# Mutating a minibinder against an Ignavibacteria STAS/SEC14 domain-containing protein

The binder covered a largely helical surface of the target, a STAS/SEC14 domain-containing protein from Ignavibacteria. There, proline, leucine, isoleucine and phenylalanine side chains lay alongside polar and charged ones, facing the third and fourth helices of the 67-residue binder.

Target sequence: MSYNINYTDEFEYVKAVINGKWPENSAEMHKSILASCKGHAIPKLLIDVEGLEDNPTPLQDFNTIKLMQKLGYEKIHKIAVYDKLKNKNANDIFEGLAFNTNLKMRFFYNEQDALNFLLNK

Starting binder: SRRLERAAAAGDAREALRVIVEEFGNSGGYEVRALVDDVMRSDVPADELADIYGSLRAMVIYHRSRQ

Folding the sequences together gives this model.
């Protein structure tokens, strides 16, 4: 209820646009996003988080990464997270925590750069 | 990190946290400091602190690879 997600199937990838506030327990959100890739042989995700009003804490990021590994996000071919540049310092924390994982996830502050990453340009 | 492993095996969250603060508390990286600060404010079990220790080490390596 603190957020909503609008999905668009772009055939080569799924776009998920999230608006609202980060939930304290993000399990249902991450399950929903993963389920959106059903029917894709090579799942690719563009997750637009520009509409989220706040940033998770570092400990929340740690727990989110563990949840994503448990749910099977490391099997997703590519994940591009698109955000506002003002959130880069917070997103750097997430990237640092994810460094030793097999998440094929990168943060972008320009939508075309995110698409280039997803589509192997 | 034998000290951390012993603390986690004993369920000794205070000792595990002490190890983390001693090793990472003076780190210059804002990502590392932010996680240490958050952990210090939270009631984190010893086994989770052992996992967080591994993540802190990874963040230090990541930070160095960008410099």
């Amino acid at each position: 209820m603190s957020y909503n997600i609008n999905y668009t199937d772009e055939f080569e990838y799924v776009k998920a646009v999230i608006n609202g506030k980060w939930p304290e327990n993000s399990a249902e959100m991450h399950k929903s996003i993963l389920a959106s890739c059903k029917g894709h042989a090579i799942p690719k995700l563009l997750i637009d988080v520009e509409g989220l009003e706040d940033n998770p804490t570092p400990l929340q990021d740690f727990n989110t990464i563990k949840l994503m590994q448990k749910l099977g996000y490391e099997k997703i071919h590519k994940i591009a997270v698109y955000d506002k540049l003002k959130n880069k310092n917070a997103n750097d924390i997430f990237e640092g925590l994810a460094f030793n994982t097999n998440l094929k996830m990168r943060f972008f502050y320009n939508e075309q750069d995110a698409l280039n990453f997803l589509l192997n340009k | 990190s034998r000290r951390l492993e012993r603390a986690a095996a004993a369920g000794d969250a205070r000792e595990a946290l002490r190890v983390i603060v001693e090793e990472f508390g003076n780190s210059g990286g804002y990502e590392v400091r932010a996680l240490v600060d958050d952990v210090m404010r939270s009631d984190v079990p010893a086994d989770e602190l052992a996992d967080i220790y591994g993540s802190l080490r990874a963040m230090v390596i990541y930070h160095r690879s960008r410099q």

All structures and binding effects were computed, not measured. Each trial mutated the baseline, meaning the best design so far, and was compared with it. Mutations always refer to the binder and were kept only when the prediction improved.

## Trial 1

Y30→S/E48→F sharply decreased predicted affinity. In helix 3, Y30 had hydrogen-bonded to and packed against target N89 and D92, while E48 in helix 4 had rested on target F62. The variant could not be placed reliably, so lost reach at position 30 and added bulk at 48 remained only possible causes.

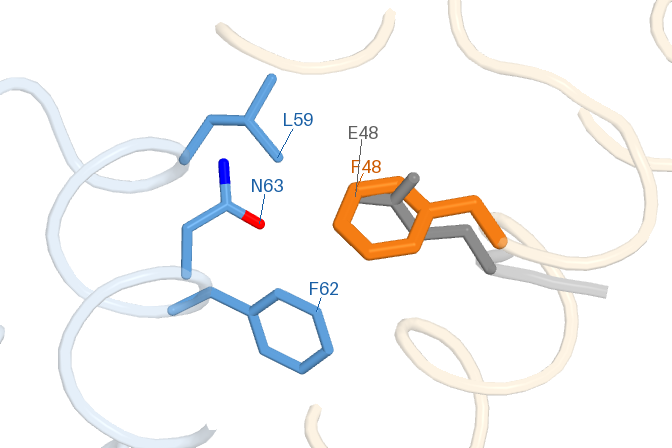
E48→F near target L59, F62 and N63, with the old side chain gray, the new one orange and target residues blue. Dashes in these pictures mark polar contacts in a single prediction; the text goes by what most predictions agree on, which may be fewer bonds.

## Trial 2

V39→R/Y62→H was predicted to bind far worse. V39 had grazed target L59, and Y62 had lain across target E95, G96 and F99, hydrogen-bonding to E95. No dependable complex emerged. Histidine may have covered that patch poorly, or arginine may have been unsuited to a leucine neighbor.

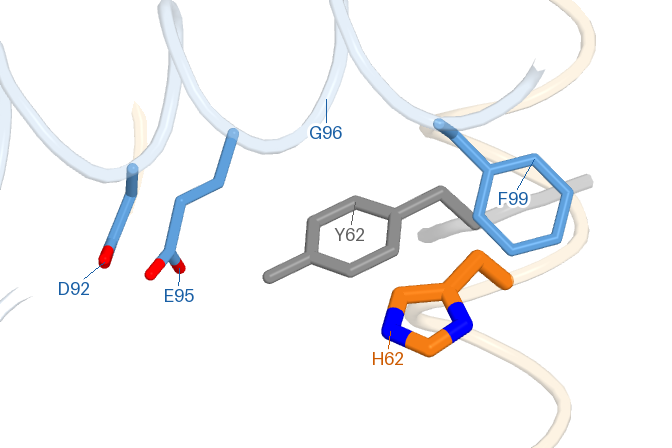
Y62→H with target D92, E95, G96 and F99.

## Trial 3

With A34→K/I52→F, computed binding fell steeply. A34 had sat at the edge of target P58 and I93, and I52 against target F62. Both replacements were larger and might have crowded these nonpolar contacts, although the variant's position was too uncertain to tell.

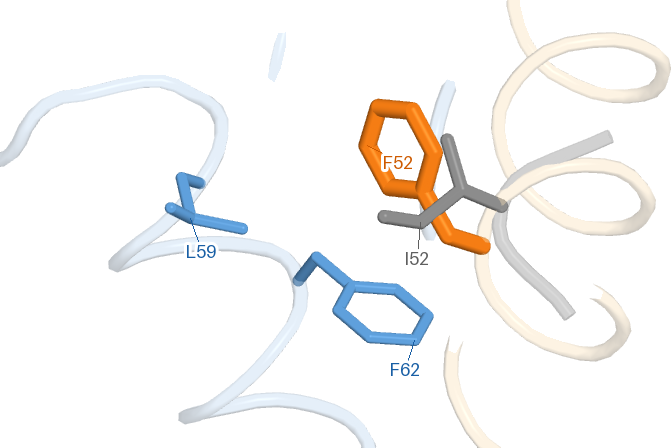
I52→F beside target L59 and F62.

## Trial 4

E48→Q/Y62→F left predicted affinity essentially unchanged, and the baseline stayed. Q48 still packed against target F62 and added a hydrogen bond to target N63. The binder's new phenylalanine covered target E95, G96 and F99 without tyrosine's hydrogen bond. The ring thus seemed more important than the hydroxyl, unless the two mutations offset each other.

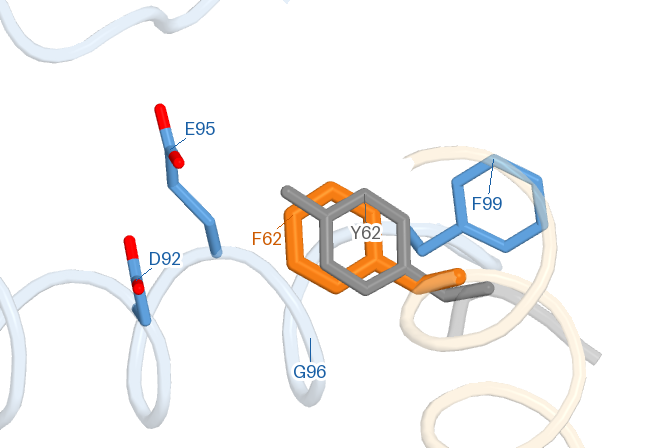
Y62→F with target D92, E95, G96 and F99.

## Trial 5

E48→T/H63→F was expected to enhance affinity greatly and became the baseline. T48 largely withdrew from target F62. Whereas H63 had made no persistent contact, F63 in helix 4 packed against target D92 and G96. Binder R66 also gained a salt bridge to target E95, while Y30 stopped packing against target D92. Glycine leaves the helix surface open to a flat ring, a plausible source of the gain, though neither mutation was tested alone.

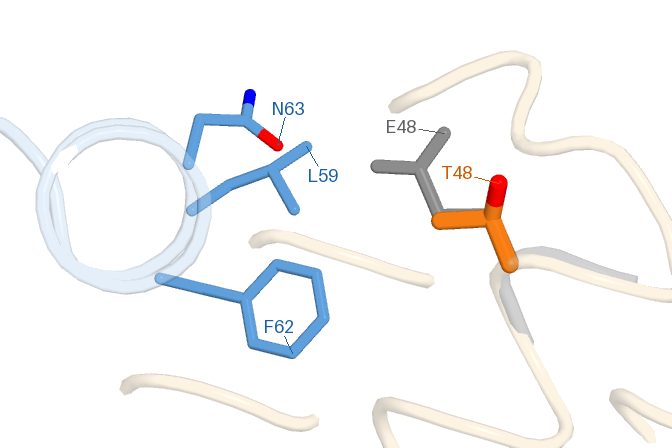
E48→T near target L59, F62 and N63.

## Trial 6

V44→A/Y62→K greatly reduced predicted affinity. Loop residue V44 had only brushed target L59, whereas Y62 had covered target E95, G96 and F99. The model found no convincing arrangement. Lysine could in principle pair with E95, but it lacks a ring's flat packing face.

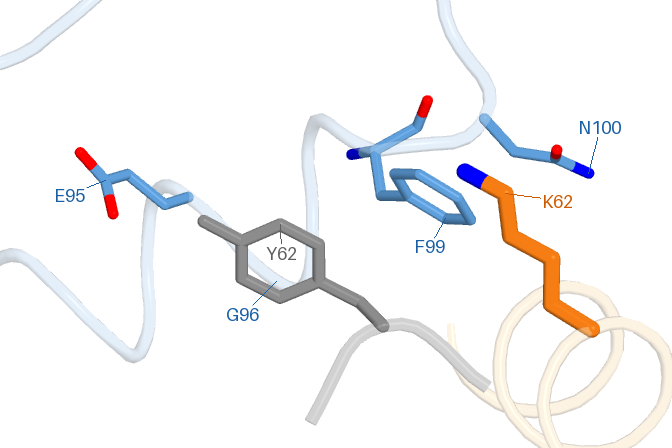
Y62→K, overlaid on the earlier design's pose, with target E95, G96, F99 and N100.

## Trial 7

Computed binding went up with Y30→W/D38→S, and both were carried forward. Y30 had by then retained only a marginal contact with target N89; the larger W30 packed against both N89 and I93. S38 gave up aspartate's hydrogen bond to target T57 but kept the contact with P58 and the hydrogen bond to the L59 backbone. Binder E31 no longer packed against target D92. Tryptophan's broader nonpolar face may have contributed.

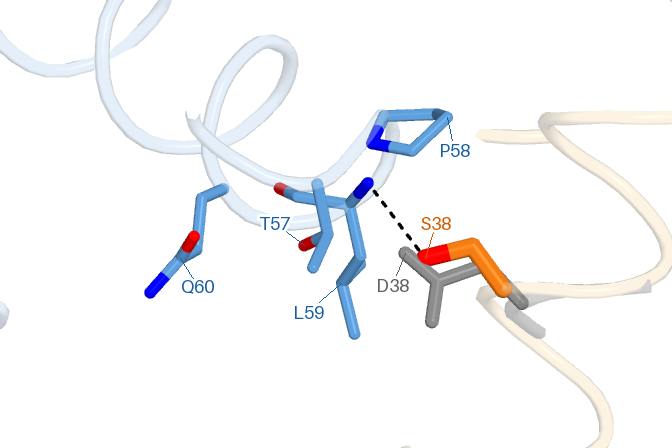
D38→S beside target T57, P58, L59 and Q60.

## Trial 8

V44→N/S55→Y was predicted to bind much worse. V44 had lain at the fringe of target L59, and the small S55 of helix 4 against target F62. Tyrosine may not have fitted there, and asparagine made the loop more polar, but no trustworthy structure was available to check either idea.

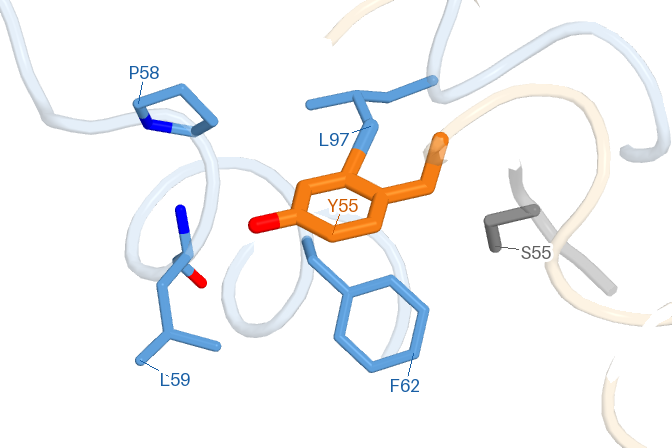
S55→Y among target P58, L59, F62 and L97.

## Trial 9

Predicted affinity dropped markedly with I52→V/F63→H. The shorter V52 still reached target F62. H63, however, lost phenylalanine's contacts with target D92 and G96, and binder Y62 stopped packing against target E95. This supported a role for phenylalanine at position 63, although trimming I52 may also have been costly.

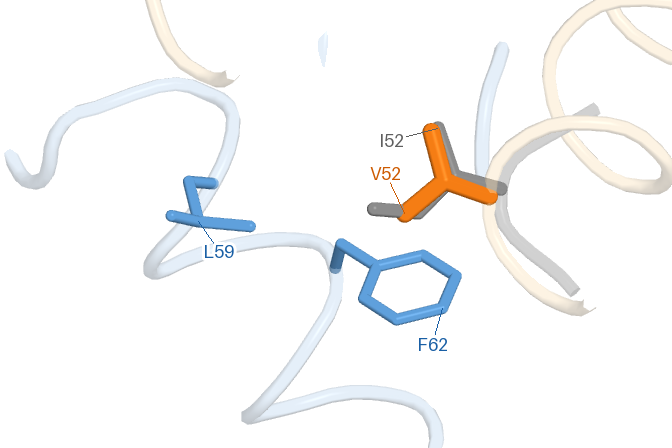
I52→V beside target L59 and F62.

## Trial 10

G29→F/S65→R increased predicted affinity and became the baseline. Loop position 29 had no lasting target contact before or after. In helix 4, R65 just reached target F99, which serine had not. Arginine can lie against aromatic rings, but so faint a contact did not readily explain the gain.

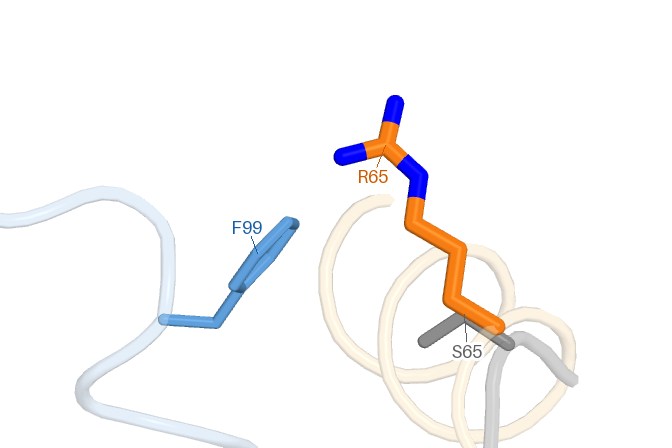
S65→R near target F99.

## Trial 11

E31→Q/S38→D made little difference to computed binding and was not kept. Q31 removed a negative charge near target D92 while still packing against I93. D38 preserved serine's contacts, restored the hydrogen bond to target T57 and packed against L59. These seemingly favorable changes brought no net benefit, for reasons the contacts did not reveal.

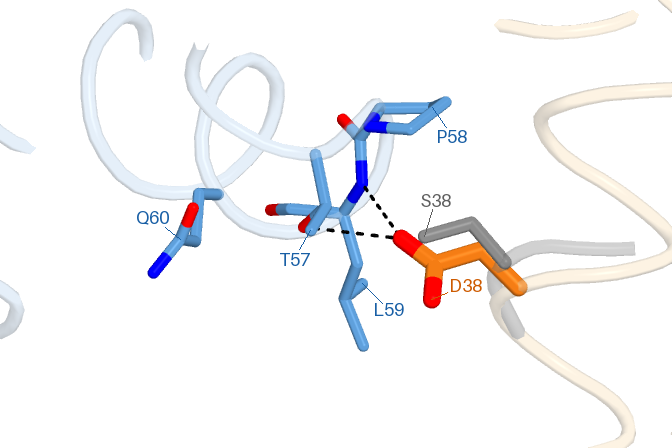
S38→D beside target T57, P58, L59 and Q60.

## Trial 12

V44→I/I52→Q was expected to reduce affinity severely. In this baseline, V44 packed against target L59 and I52 against target F62. The variant's placement was unresolved. Isoleucine was a conservative replacement, making the polar amide beside the target's phenylalanine the likelier liability.

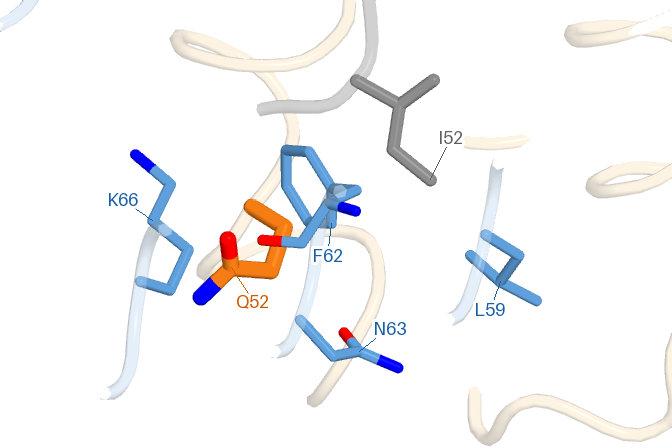
I52→Q, overlaid on the earlier design's pose, with target L59, F62, N63 and K66.

## Trial 13

Computed binding went down sharply with A34→E/F63→R. A34 had skirted target P58 and I93, whereas E34 packed against I93 alone. R63 exchanged packing on target G96 for a hydrogen bond to the D92 backbone. Binder R66 lost its salt bridge to target E95, along with its unfavorable proximity to K88. The new hydrogen bond apparently did not compensate, though the charge at position 34 could also have hurt.

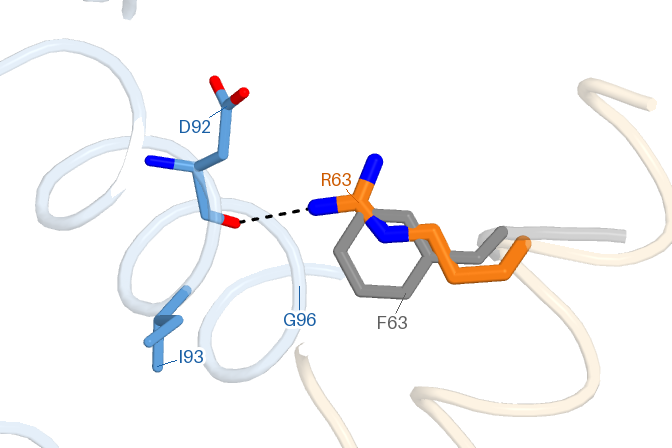
F63→R with target D92, I93 and G96.

## Trial 14

G54→S/Y62→L was predicted to bind far worse and gave no well-defined complex. G54 in helix 4 had lightly touched target N100, where serine may have lacked room. Leucine kept position 62 hydrophobic, but its branched shape may have matched target E95, G96 and F99 less well than a ring.

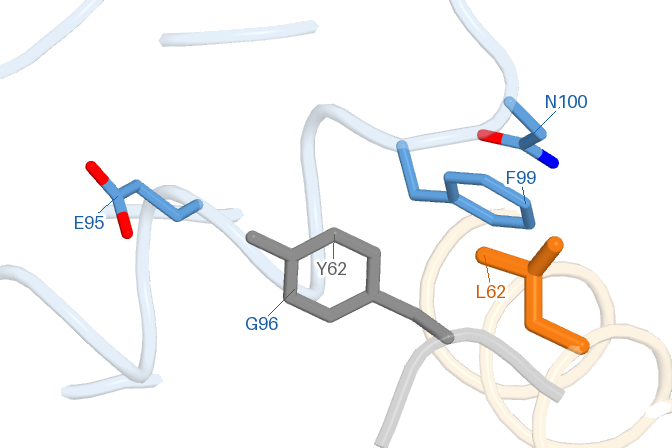
Y62→L, overlaid on the earlier design's pose, with target E95, G96, F99 and N100.

## Trial 15

I52→D/R65→E caused a large decrease in predicted affinity. I52 had contacted target F62, and R65 the edge of target F99. The binding geometry became uncertain. Burying a carboxylate is costly, and both mutations also made the binder more negative opposite a site containing acidic residues.

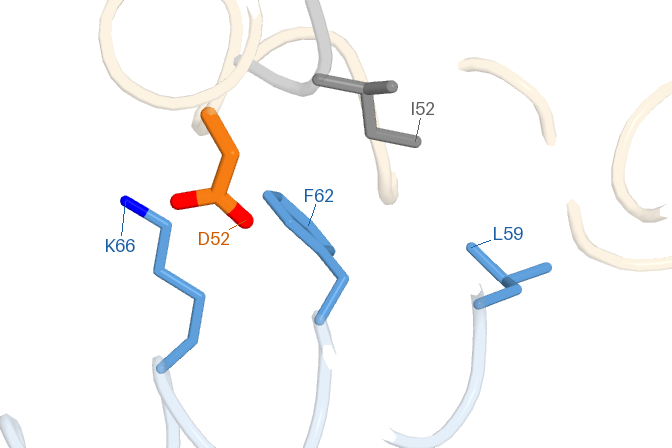
I52→D, overlaid on the earlier design's pose, with target L59, F62 and K66.

## Trial 16

With L35→G/R66→F, computed binding went down steeply. L35 in helix 3 had packed against target P58, and R66 had paired with target E95 while lying near K88. No credible complex was obtained. Glycine removes packing and can destabilize a helix, while phenylalanine cannot form a salt bridge, so either could have been responsible.

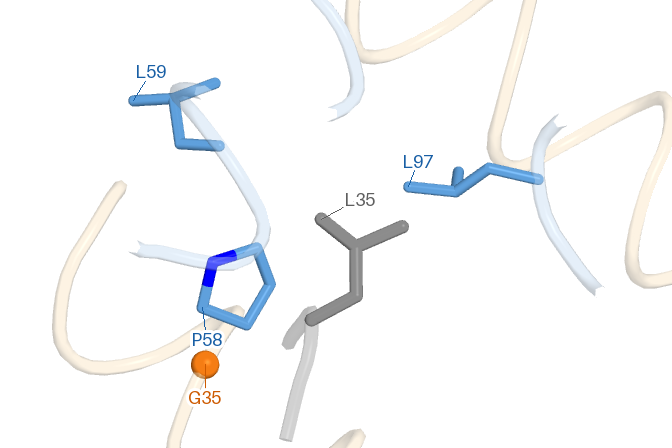
L35→G, overlaid on the earlier design's pose, with target P58, L59 and L97.

## Trial 17

M59→Y/Y62→H was expected to reduce affinity greatly. M59 had lain against target G96 and L97, next to the E95, G96 and F99 patch covered by Y62. The variant's orientation could not be established. A rigid tyrosine may not have fitted where flexible methionine did, and histidine at 62 had also accompanied the loss in trial 2.

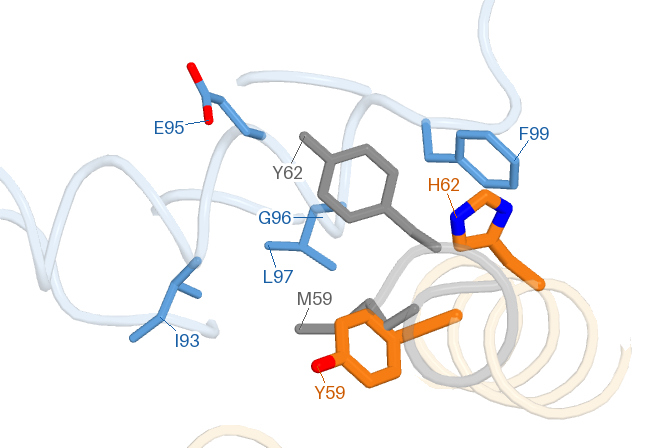
M59→Y/Y62→H, overlaid on the earlier design's pose, with target I93, E95, G96, L97 and F99.

## What the predictions favor

The best design came from trial 10 and carried G29→F/Y30→W/D38→S/E48→T/H63→F/S65→R. It was predicted to bind far better than the start, with a confidently modelled interface.

Final binder: SRRLERAAAAGDAREALRVIVEEFGNSGFWEVRALVDSVMRSDVPADTLADIYGSLRAMVIYFRRRQ

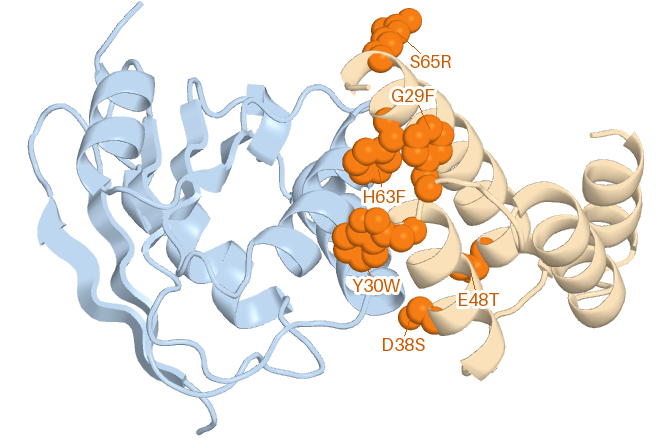
The final complex, with the target pale blue, the binder pale orange and side chains that differ from the start as orange spheres.

Because mutations came in pairs, individual preferences remain inferences. Over target E95 to F99, the predictions favored tyrosine or phenylalanine at binder position 62 and phenylalanine at 63, supported by M59 and a salt bridge from R66. Binder A58 and I61 extended the packing to target N100 and F99, and W30 covered target N89 and I93.

Target F62 was best served by binder I52, flanked by D51 and a small S55. Target P58 and L59 were met by the nonpolar L35 and V44, and by serine or aspartate at 38, either of which hydrogen-bonded to the L59 backbone.

The predictions argued against histidine, lysine or leucine at binder position 62, histidine or arginine at 63, long charged residues at 34, and any tested replacement of I52. Overall, they favored closely fitted nonpolar packing, while extra hydrogen bonds brought no evident gain.